Researcher: The target is a death-on-curing family toxin from a type II toxin-antitoxin system of Cryobacterium, possibly just one domain. The binder is a nanobody, numbered sequentially rather than by an antibody scheme.

Target: MTAFLLPEQVLAIHDLQSSQPLRSEGALKGAVTRPQSAWSDQLLYPTTVAQAAVLLTSICQAQAFLDGNKRTAWVACDVFLTLNGLHLTQVSDDDVVALMHGISRGTRDVASVTEWISTHTTTNRSEP

Starting nanobody: EVQLVESGGGLVQAGGSLRLSCVASGITLGSSLMAWYRQPPGNERDWVATILLDIIGYADSVKGRFTVSRDNAKNTLYLQMNSLEPEDTATYYCWDRWRGIWGQGTLVTVSS

The predicted pose of the binder on its target:
Amino acid sequence: MTAFLLPEQVLAIHDLQSSQPLRSEGALKGAVTRPQSAWSDQLLYPTTVAQAAVLLTSICQAQAFLDGNKRTAWVACDVFLTLNGLHLTQVSDDDVVALMHGISRGTRDVASVTEWISTHTTTNRSEP
Amino acid sequence: EVQLVESGGGLVQAGGSLRLSCVASGITLGSSLMAWYRQPPGNERDWVATILLDIIGYADSVKGRFTVSRDNAKNTLYLQMNSLEPEDTATYYCWDRWRGIWGQGTLVTVSS
């Protein structure tokens, strides 16, 4: 079963790296719960990678925090993937900056982010 | 310098229990994404469990039998392993995901 993050968990992740306040509780809740969106008991985002992409994009764009939205989105995505047996690999700091910049500016949609994550993740059988 | 040291492995009969420890130095475990992996003989390392703050995940093969926990005062990560099966035989590793640091491992052997 997929392990999803709760809004309070993402808030705690943000607080590890920023003292700036939560600006909108509703925006945070909406962004964090979006990967679980369902209709007639079927998830709108049926794969873990698609769910991670939605999580990453939604937190980044919701601007629920006064500061640290991009980093919080990135860390939340990393944690989500790891909890579900997937691991980001071969990702440089420059790659992350470029990805998050594209998400923030709206030049990367969810489908593009899903593909990016798919090509930079592996199952839990990898060597360190 | 960051160092992770696992202990608590050993020989145990099927159905038995063990508690593994991972003692960290040079970091505060509570501020990092920590994981347990295991490497069965002749195989690759498999993910077992992950913990960050109160966020915890388990591999399907160990759910309900294994529990990860943390003691911040001792800067120690634990893996409680119950209802052990021969298939749980492996070297168990502690991993700091964000720093990319592994411990040297502790061997668990489960006899039938």

What is the site like?

Modeller: It is a largely hydrophobic helical surface bordered by loops. The nanobody's CDR2 covers target L5, I13, L16, V79 and L83, with L33 of CDR1 and W47 of the framework alongside, while CDR3 meets the acidic target D78. All structures and outcomes here are computed, not measured.

Researcher: Does a candidate with L33→I in CDR1 and I56→F in CDR2 still hold onto the target as well?

Modeller: No, it is predicted to hold on far less well. Binder L33 rests against target V79 and T82, whereas isoleucine reaches only V79, which binder I55 now loses. Position 56 just grazes target L83 either way. Neither edit can be blamed separately, and the starting design stays the current lead.

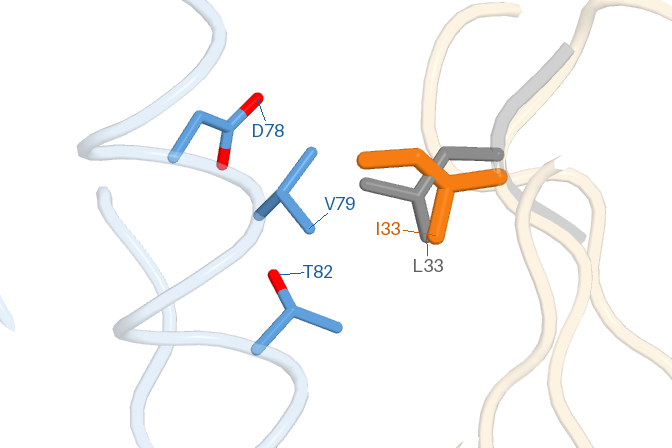
L33→I beside target D78, V79 and T82, with the old side chain gray, the new one orange and target residues blue. In every panel, a dashed line is a polar contact in that particular model; a bond that most other predictions lack is treated as absent in the text.

Researcher: Do I55→V in CDR2 and R97→I in CDR3 make it bind better?

Modeller: No, predicted binding is far worse, with no reliable placement on the target. Binder I55 lies among target L5, Q9, I13, V79 and L83, while R97 forms a salt bridge with target D78 and a hydrogen bond to the L88 backbone. Valine is shorter and isoleucine has no polar group, so either could matter.

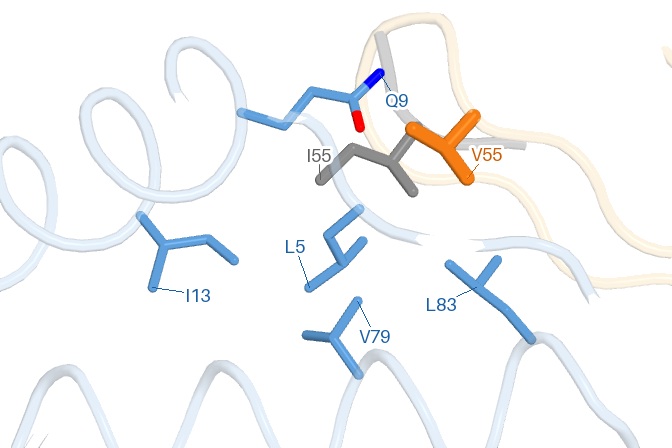
I55→V with target L5, Q9, I13, V79 and L83.

Researcher: Does R97→E alone make this a better binder?

Modeller: Yes, in the predictions it does. Glutamate gives up arginine's bonds and sits close to the like charge of target D78, but forms a salt bridge with target R125. The binder's R45 also makes a backbone hydrogen bond with R125, W95 leans against that residue, and W47 trades target N124 for H87. Engaging the target's tail plausibly outweighs the repulsion. This becomes the current lead.

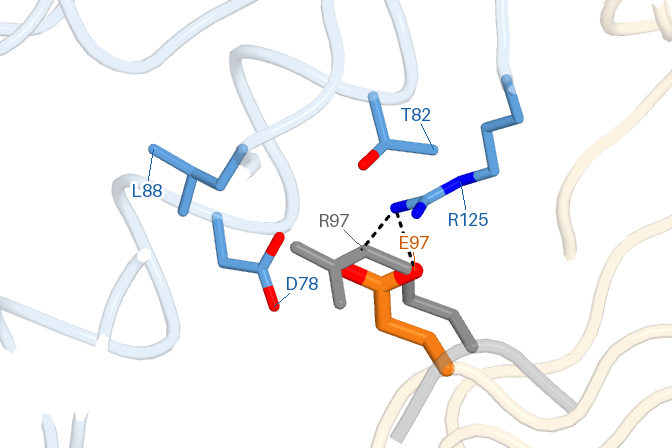
R97→E with target D78, T82, L88 and R125.

Researcher: With L52→I and L53→F in CDR2, does it hold on as well as the current lead?

Modeller: No, the modelled hold is weaker. Position 52 shifts from target I13 to V79, and phenylalanine at 53 adds I13 to leucine's contacts with target A12 and L16. The chemistry stays hydrophobic, so shape may be the problem, though the contacts don't say at which position. Both edits are dropped.

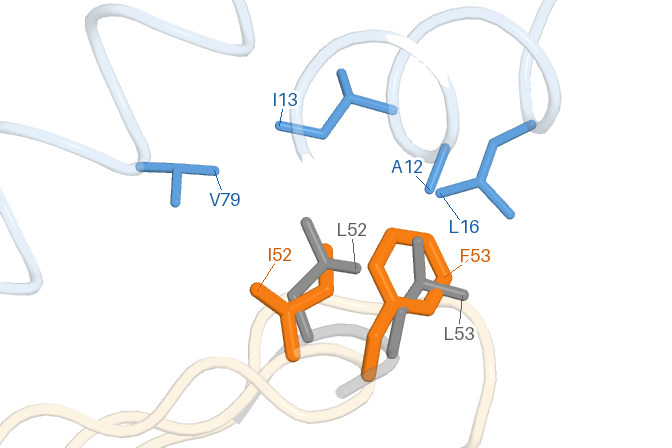
L52→I and L53→F with target A12, I13, L16 and V79.

Researcher: Do I55→M and G57→N, both in CDR2, improve binding?

Modeller: Yes, predicted binding goes up. Methionine keeps target Q9, I13 and L83 but lets go of L5 and V79. Where glycine only brushes target L83, asparagine nestles against A3 and L83 and hydrogen-bonds to the L83 backbone. Binder W47 also swaps target H87 for N84. A polar anchor beside a hydrophobic patch could well help, but the edits share the credit. Both join E97 in the current lead.

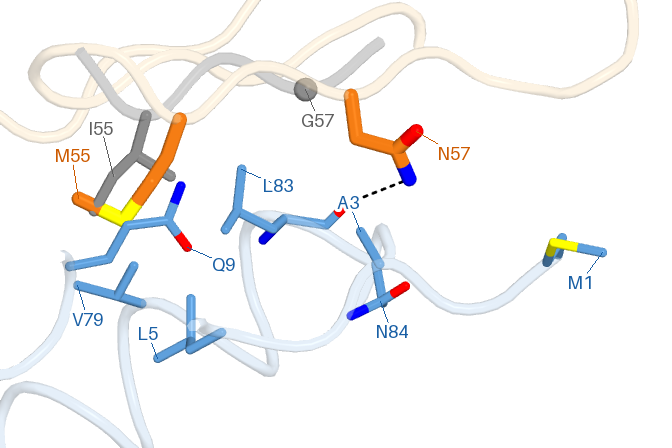
I55→M and G57→N with target A3, L5, Q9, V79, L83 and N84.

Researcher: Does L33→M make a better binder?

Modeller: No, a far worse one, as modelled. Leucine here touches target D78, V79 and T82, and methionine keeps only T82. Binder R45 loses target R125 and W47 loses L83, despite new contacts with H87 and P128. Leucine's forked end seems to fit this helix better than an unbranched chain, so L33 stays.

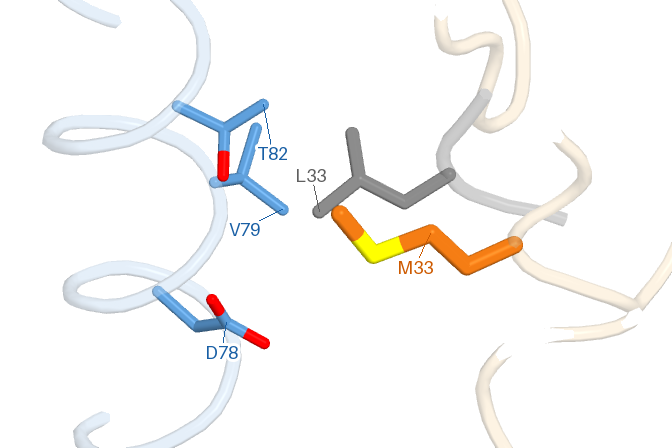
L33→M with target D78, V79 and T82.

Researcher: If E97→R restores the original residue, does the candidate hold on as well?

Modeller: Yes, and it is predicted to hold even better. Arginine replaces the like-charge encounter at target D78 with a salt bridge, lies against T82 and H87, and hydrogen-bonds to the L88 backbone. Binder E44 picks up target R125 as Y37 releases it. The earlier swap favored glutamate, but with a different CDR2. Perhaps its advantage lay in engaging the tail, which the framework now does without it. The current lead now carries M55, N57 and R97.

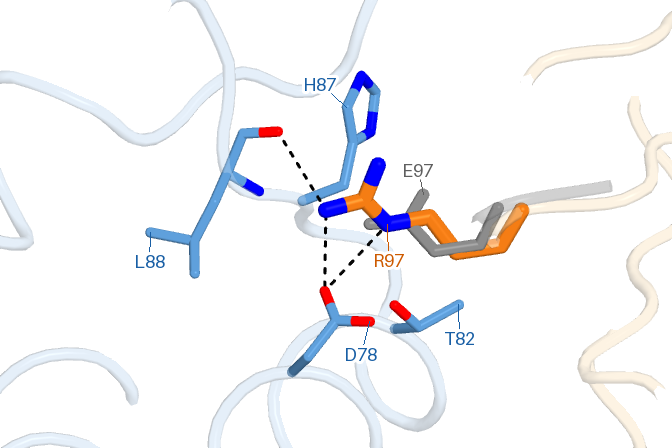
E97→R with target D78, T82, H87 and L88.

Researcher: Does M55→V make it bind better?

Modeller: No, binding is predicted to be far worse, and the complex has no dependable arrangement. Methionine spans target Q9, I13 and L83, and valine is probably too short to fill that space. This also suggests valine could account for the earlier I55→V and R97→I result by itself. M55 stays.

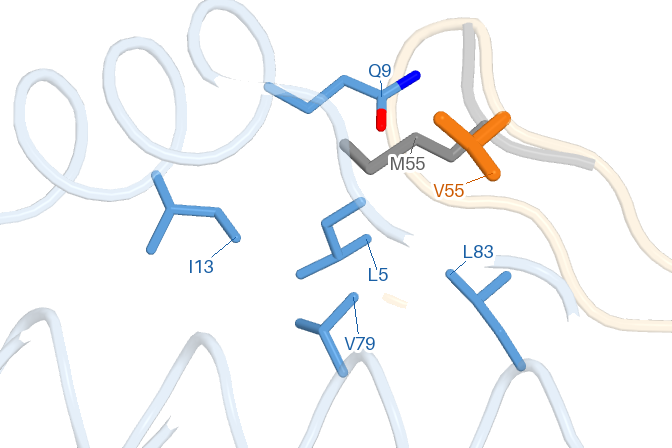
M55→V with target L5, Q9, I13, V79 and L83.

Researcher: Do S31→P and L33→Y in CDR1 make this a better binder?

Modeller: No, a far worse one in the predictions, with no trustworthy docked position. Binder S31 only skims target L16, while L33 sits against V79 and T82. Proline might distort the loop, or tyrosine might crowd the helix. Neither is kept.

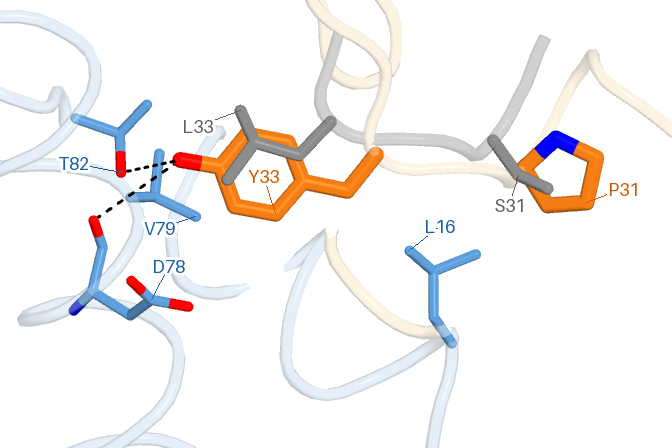
S31→P and L33→Y with target L16, D78, V79 and T82.

Researcher: Does the N57→F candidate hold on as well?

Modeller: No, its predicted hold is far weaker and its placement uncertain. Asparagine fits against target A3 and L83 and bonds to the L83 backbone. Phenylalanine's side chain cannot make that bond and may be too bulky. N57 stays.

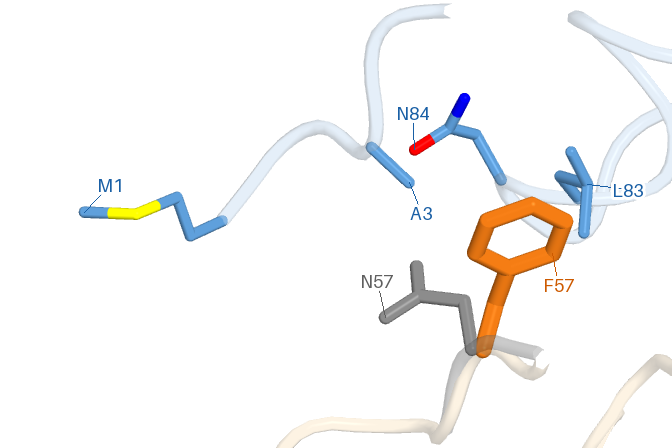
N57→F, laid onto the earlier design's pose, with target M1, A3, L83 and N84.

Researcher: Does L52→G improve binding?

Modeller: No, computed binding falls sharply, and no convincing complex emerges. Binder L52 covers target V79. Glycine removes that hydrophobic cover and may loosen CDR2 as well, so the current lead stands.

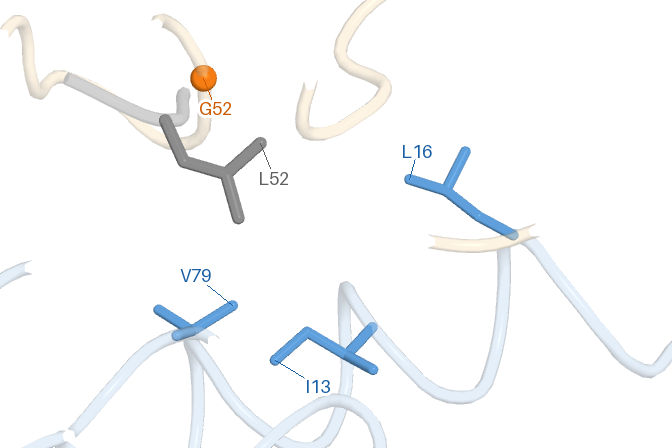
L52→G with target I13, L16 and V79.

Researcher: Do L29→I and G30→S in CDR1 make a better binder?

Modeller: No, it is predicted to be about the same. Neither position has a lasting target contact before or after, which probably explains the tolerance. Elsewhere, binder L53 gains target A12 and D46 loses its salt bridge with target R125. The edits aren't carried forward.

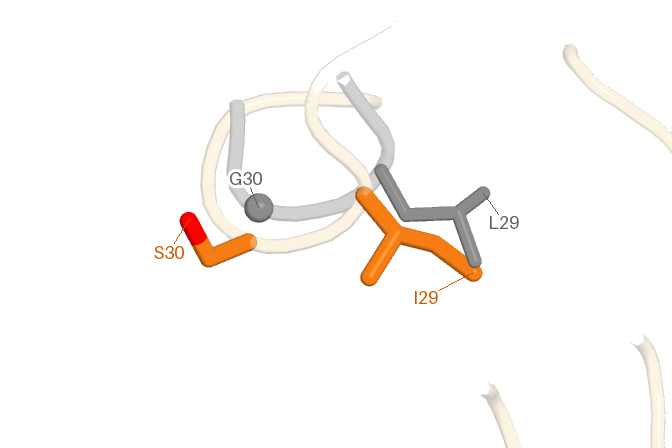
L29→I and G30→S, with no target residue close enough to be drawn.

Researcher: With S31→L and I56→A, does it still hold on as well?

Modeller: No, far less well, according to the predictions. Before and after, position 31 just grazes target L16 and position 56 target L83, so their own contacts don't explain the drop. Farther off, binder E44 and D46 lose target R125 and R97 loses H87, although others form, including Y37 with R125. Both edits are dropped.

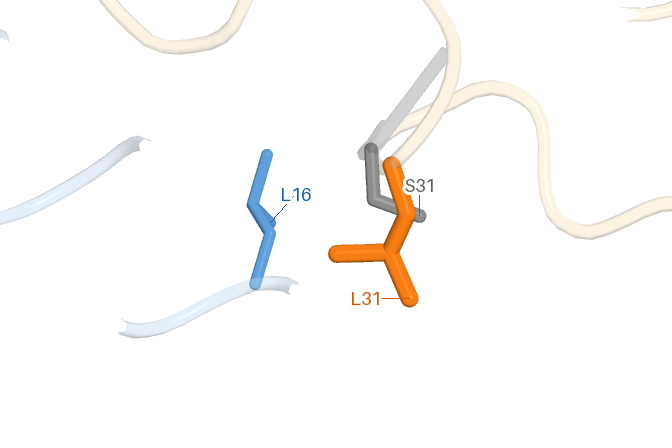
S31→L beside target L16.

Researcher: Does M55→L make it bind better?

Modeller: No, predicted binding is worse, though the drop is smaller than with valine. Leucine keeps target Q9 and L83 and gains L5, but loses I13. Methionine's longer, flexible chain may suit the gap between I13 and L83 better, so it stays.

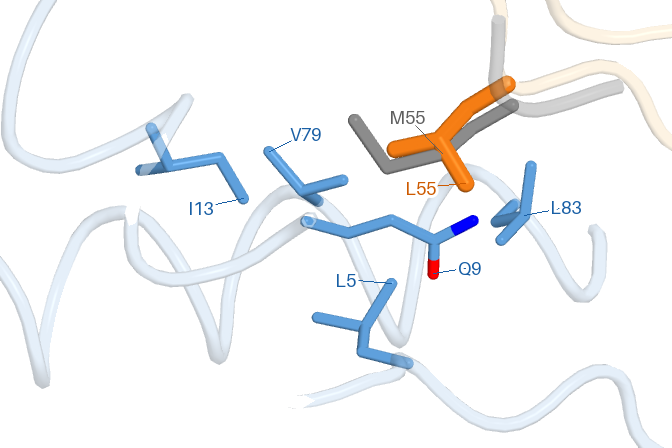
M55→L with target L5, Q9, I13, V79 and L83.

Researcher: Does N57→I make this a better binder?

Modeller: No, the modelled binder is far worse and cannot be reliably positioned. Isoleucine is much closer to asparagine's size than phenylalanine is, yet it likewise has no side-chain hydrogen bond to offer the backbone of target L83. That suggests polarity or shape matters beyond bulk. N57 remains.

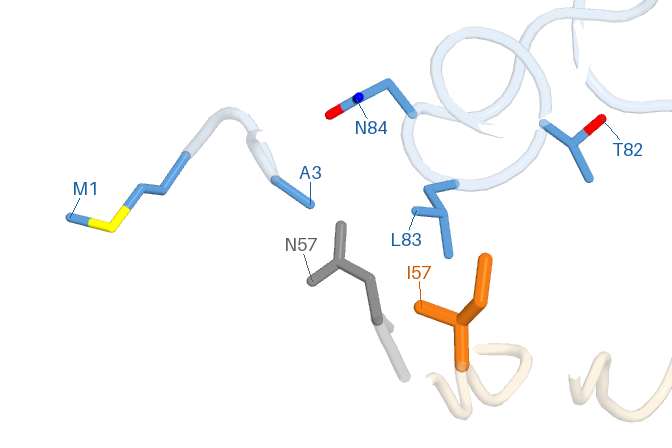
N57→I with target M1, A3, T82, L83 and N84.

Researcher: Does the S31→Q candidate hold on as well?

Modeller: Yes, it is expected to hold about as well. The longer glutamine settles against target L16, which serine hardly reaches, while binder E44, R45 and D46 lose interactions with target R125. The gain and losses may offset each other. The current lead keeps serine.

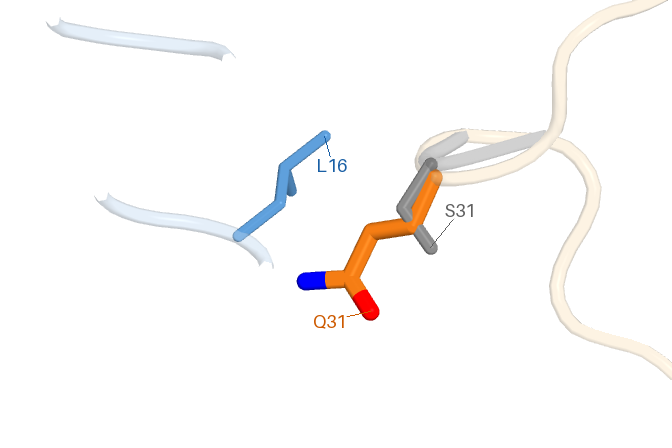
S31→Q beside target L16.

Researcher: Does W98→H in CDR3 improve binding?

Modeller: No, predicted binding is far worse, without a dependable pose. Tryptophan both covers target V75 and hydrogen-bonds to D78. Histidine can form hydrogen bonds too, but its smaller, more polar ring probably cannot do both jobs. W98 is retained.

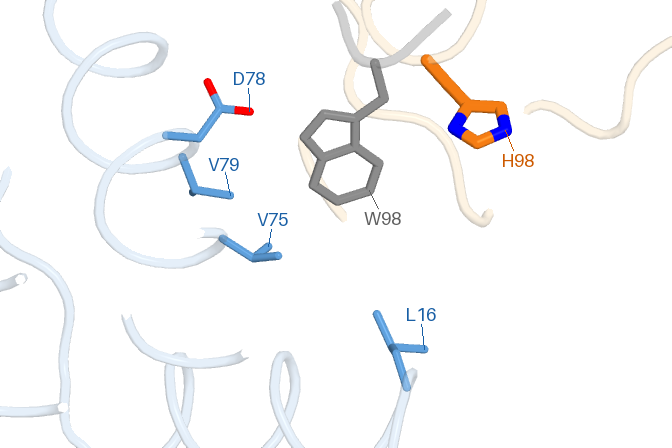
W98→H with target L16, V75, D78 and V79.

Researcher: Do L53→Y and N57→M make a better binder?

Modeller: No, a far worse one by prediction, with its placement unresolved. Binder L53 only lightly touches target A12 and L16, while methionine at 57 gives up the amide that bonds to the target L83 backbone. That fits the other hydrophobic replacements of N57, although tyrosine may contribute. Neither is kept.

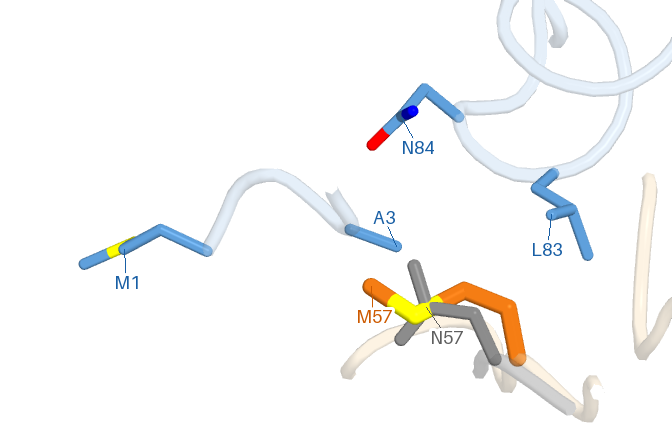
N57→M with target M1, A3, L83 and N84.

Researcher: With L52→V, does it hold on as well?

Modeller: No, the predicted hold is far weaker. Valine keeps target V79 and adds L83, and binder L53 and D54 gain contacts nearby. However, binder M55 loses target I13, R97 loses T82, and D46 loses its salt bridge with R125. The shorter side chain may change how the whole nanobody seats, so L52 stays.

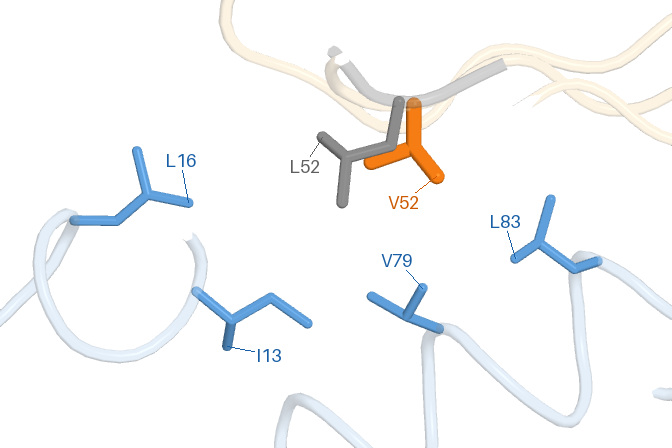
L52→V with target I13, L16, V79 and L83.

Researcher: Which design comes out best overall?

Modeller: The current lead, which differs from the start only by I55→M and G57→N, with R97 restored. It is predicted to bind far better than the start, and its modelled interface is confident.

Final nanobody: EVQLVESGGGLVQAGGSLRLSCVASGITLGSSLMAWYRQPPGNERDWVATILLDMINYADSVKGRFTVSRDNAKNTLYLQMNSLEPEDTATYYCWDRWRGIWGQGTLVTVSS

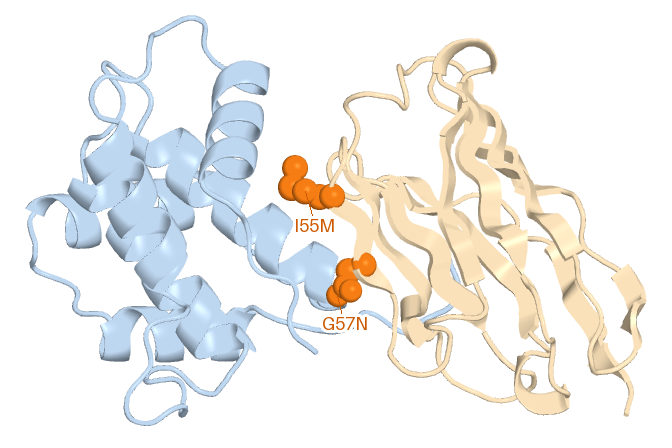
The whole final complex, with the target pale blue, the binder pale orange and side chains that differ from the start as orange spheres.

Researcher: So what does this target want from a binder?

Modeller: The predictions favor closely fitted hydrophobic side chains edged by polar anchors. That means leucine at binder 33 against target V79 and T82, leucine at 52 over V79, and methionine at 55 spanning Q9, I13 and L83. They favor asparagine at 57, bonding to the target L83 backbone, and tryptophan at 98, meeting V75 and D78. With that CDR2, arginine is preferred at 97, where it pairs with target D78.

The framework takes part too, with binder W47 on target L83 to G85 and residues 44 to 46 on R125, though no edit tests those positions directly. Binder 29 and 30 tolerate the modest changes tried, and 31 accepts glutamine.

The predictions argue against shortening 52 or 55, shrinking the ring at 98, replacing leucine at 33, or putting a hydrophobic side chain at 57. Even a swap between similar hydrophobic residues can carry a large predicted cost on this surface.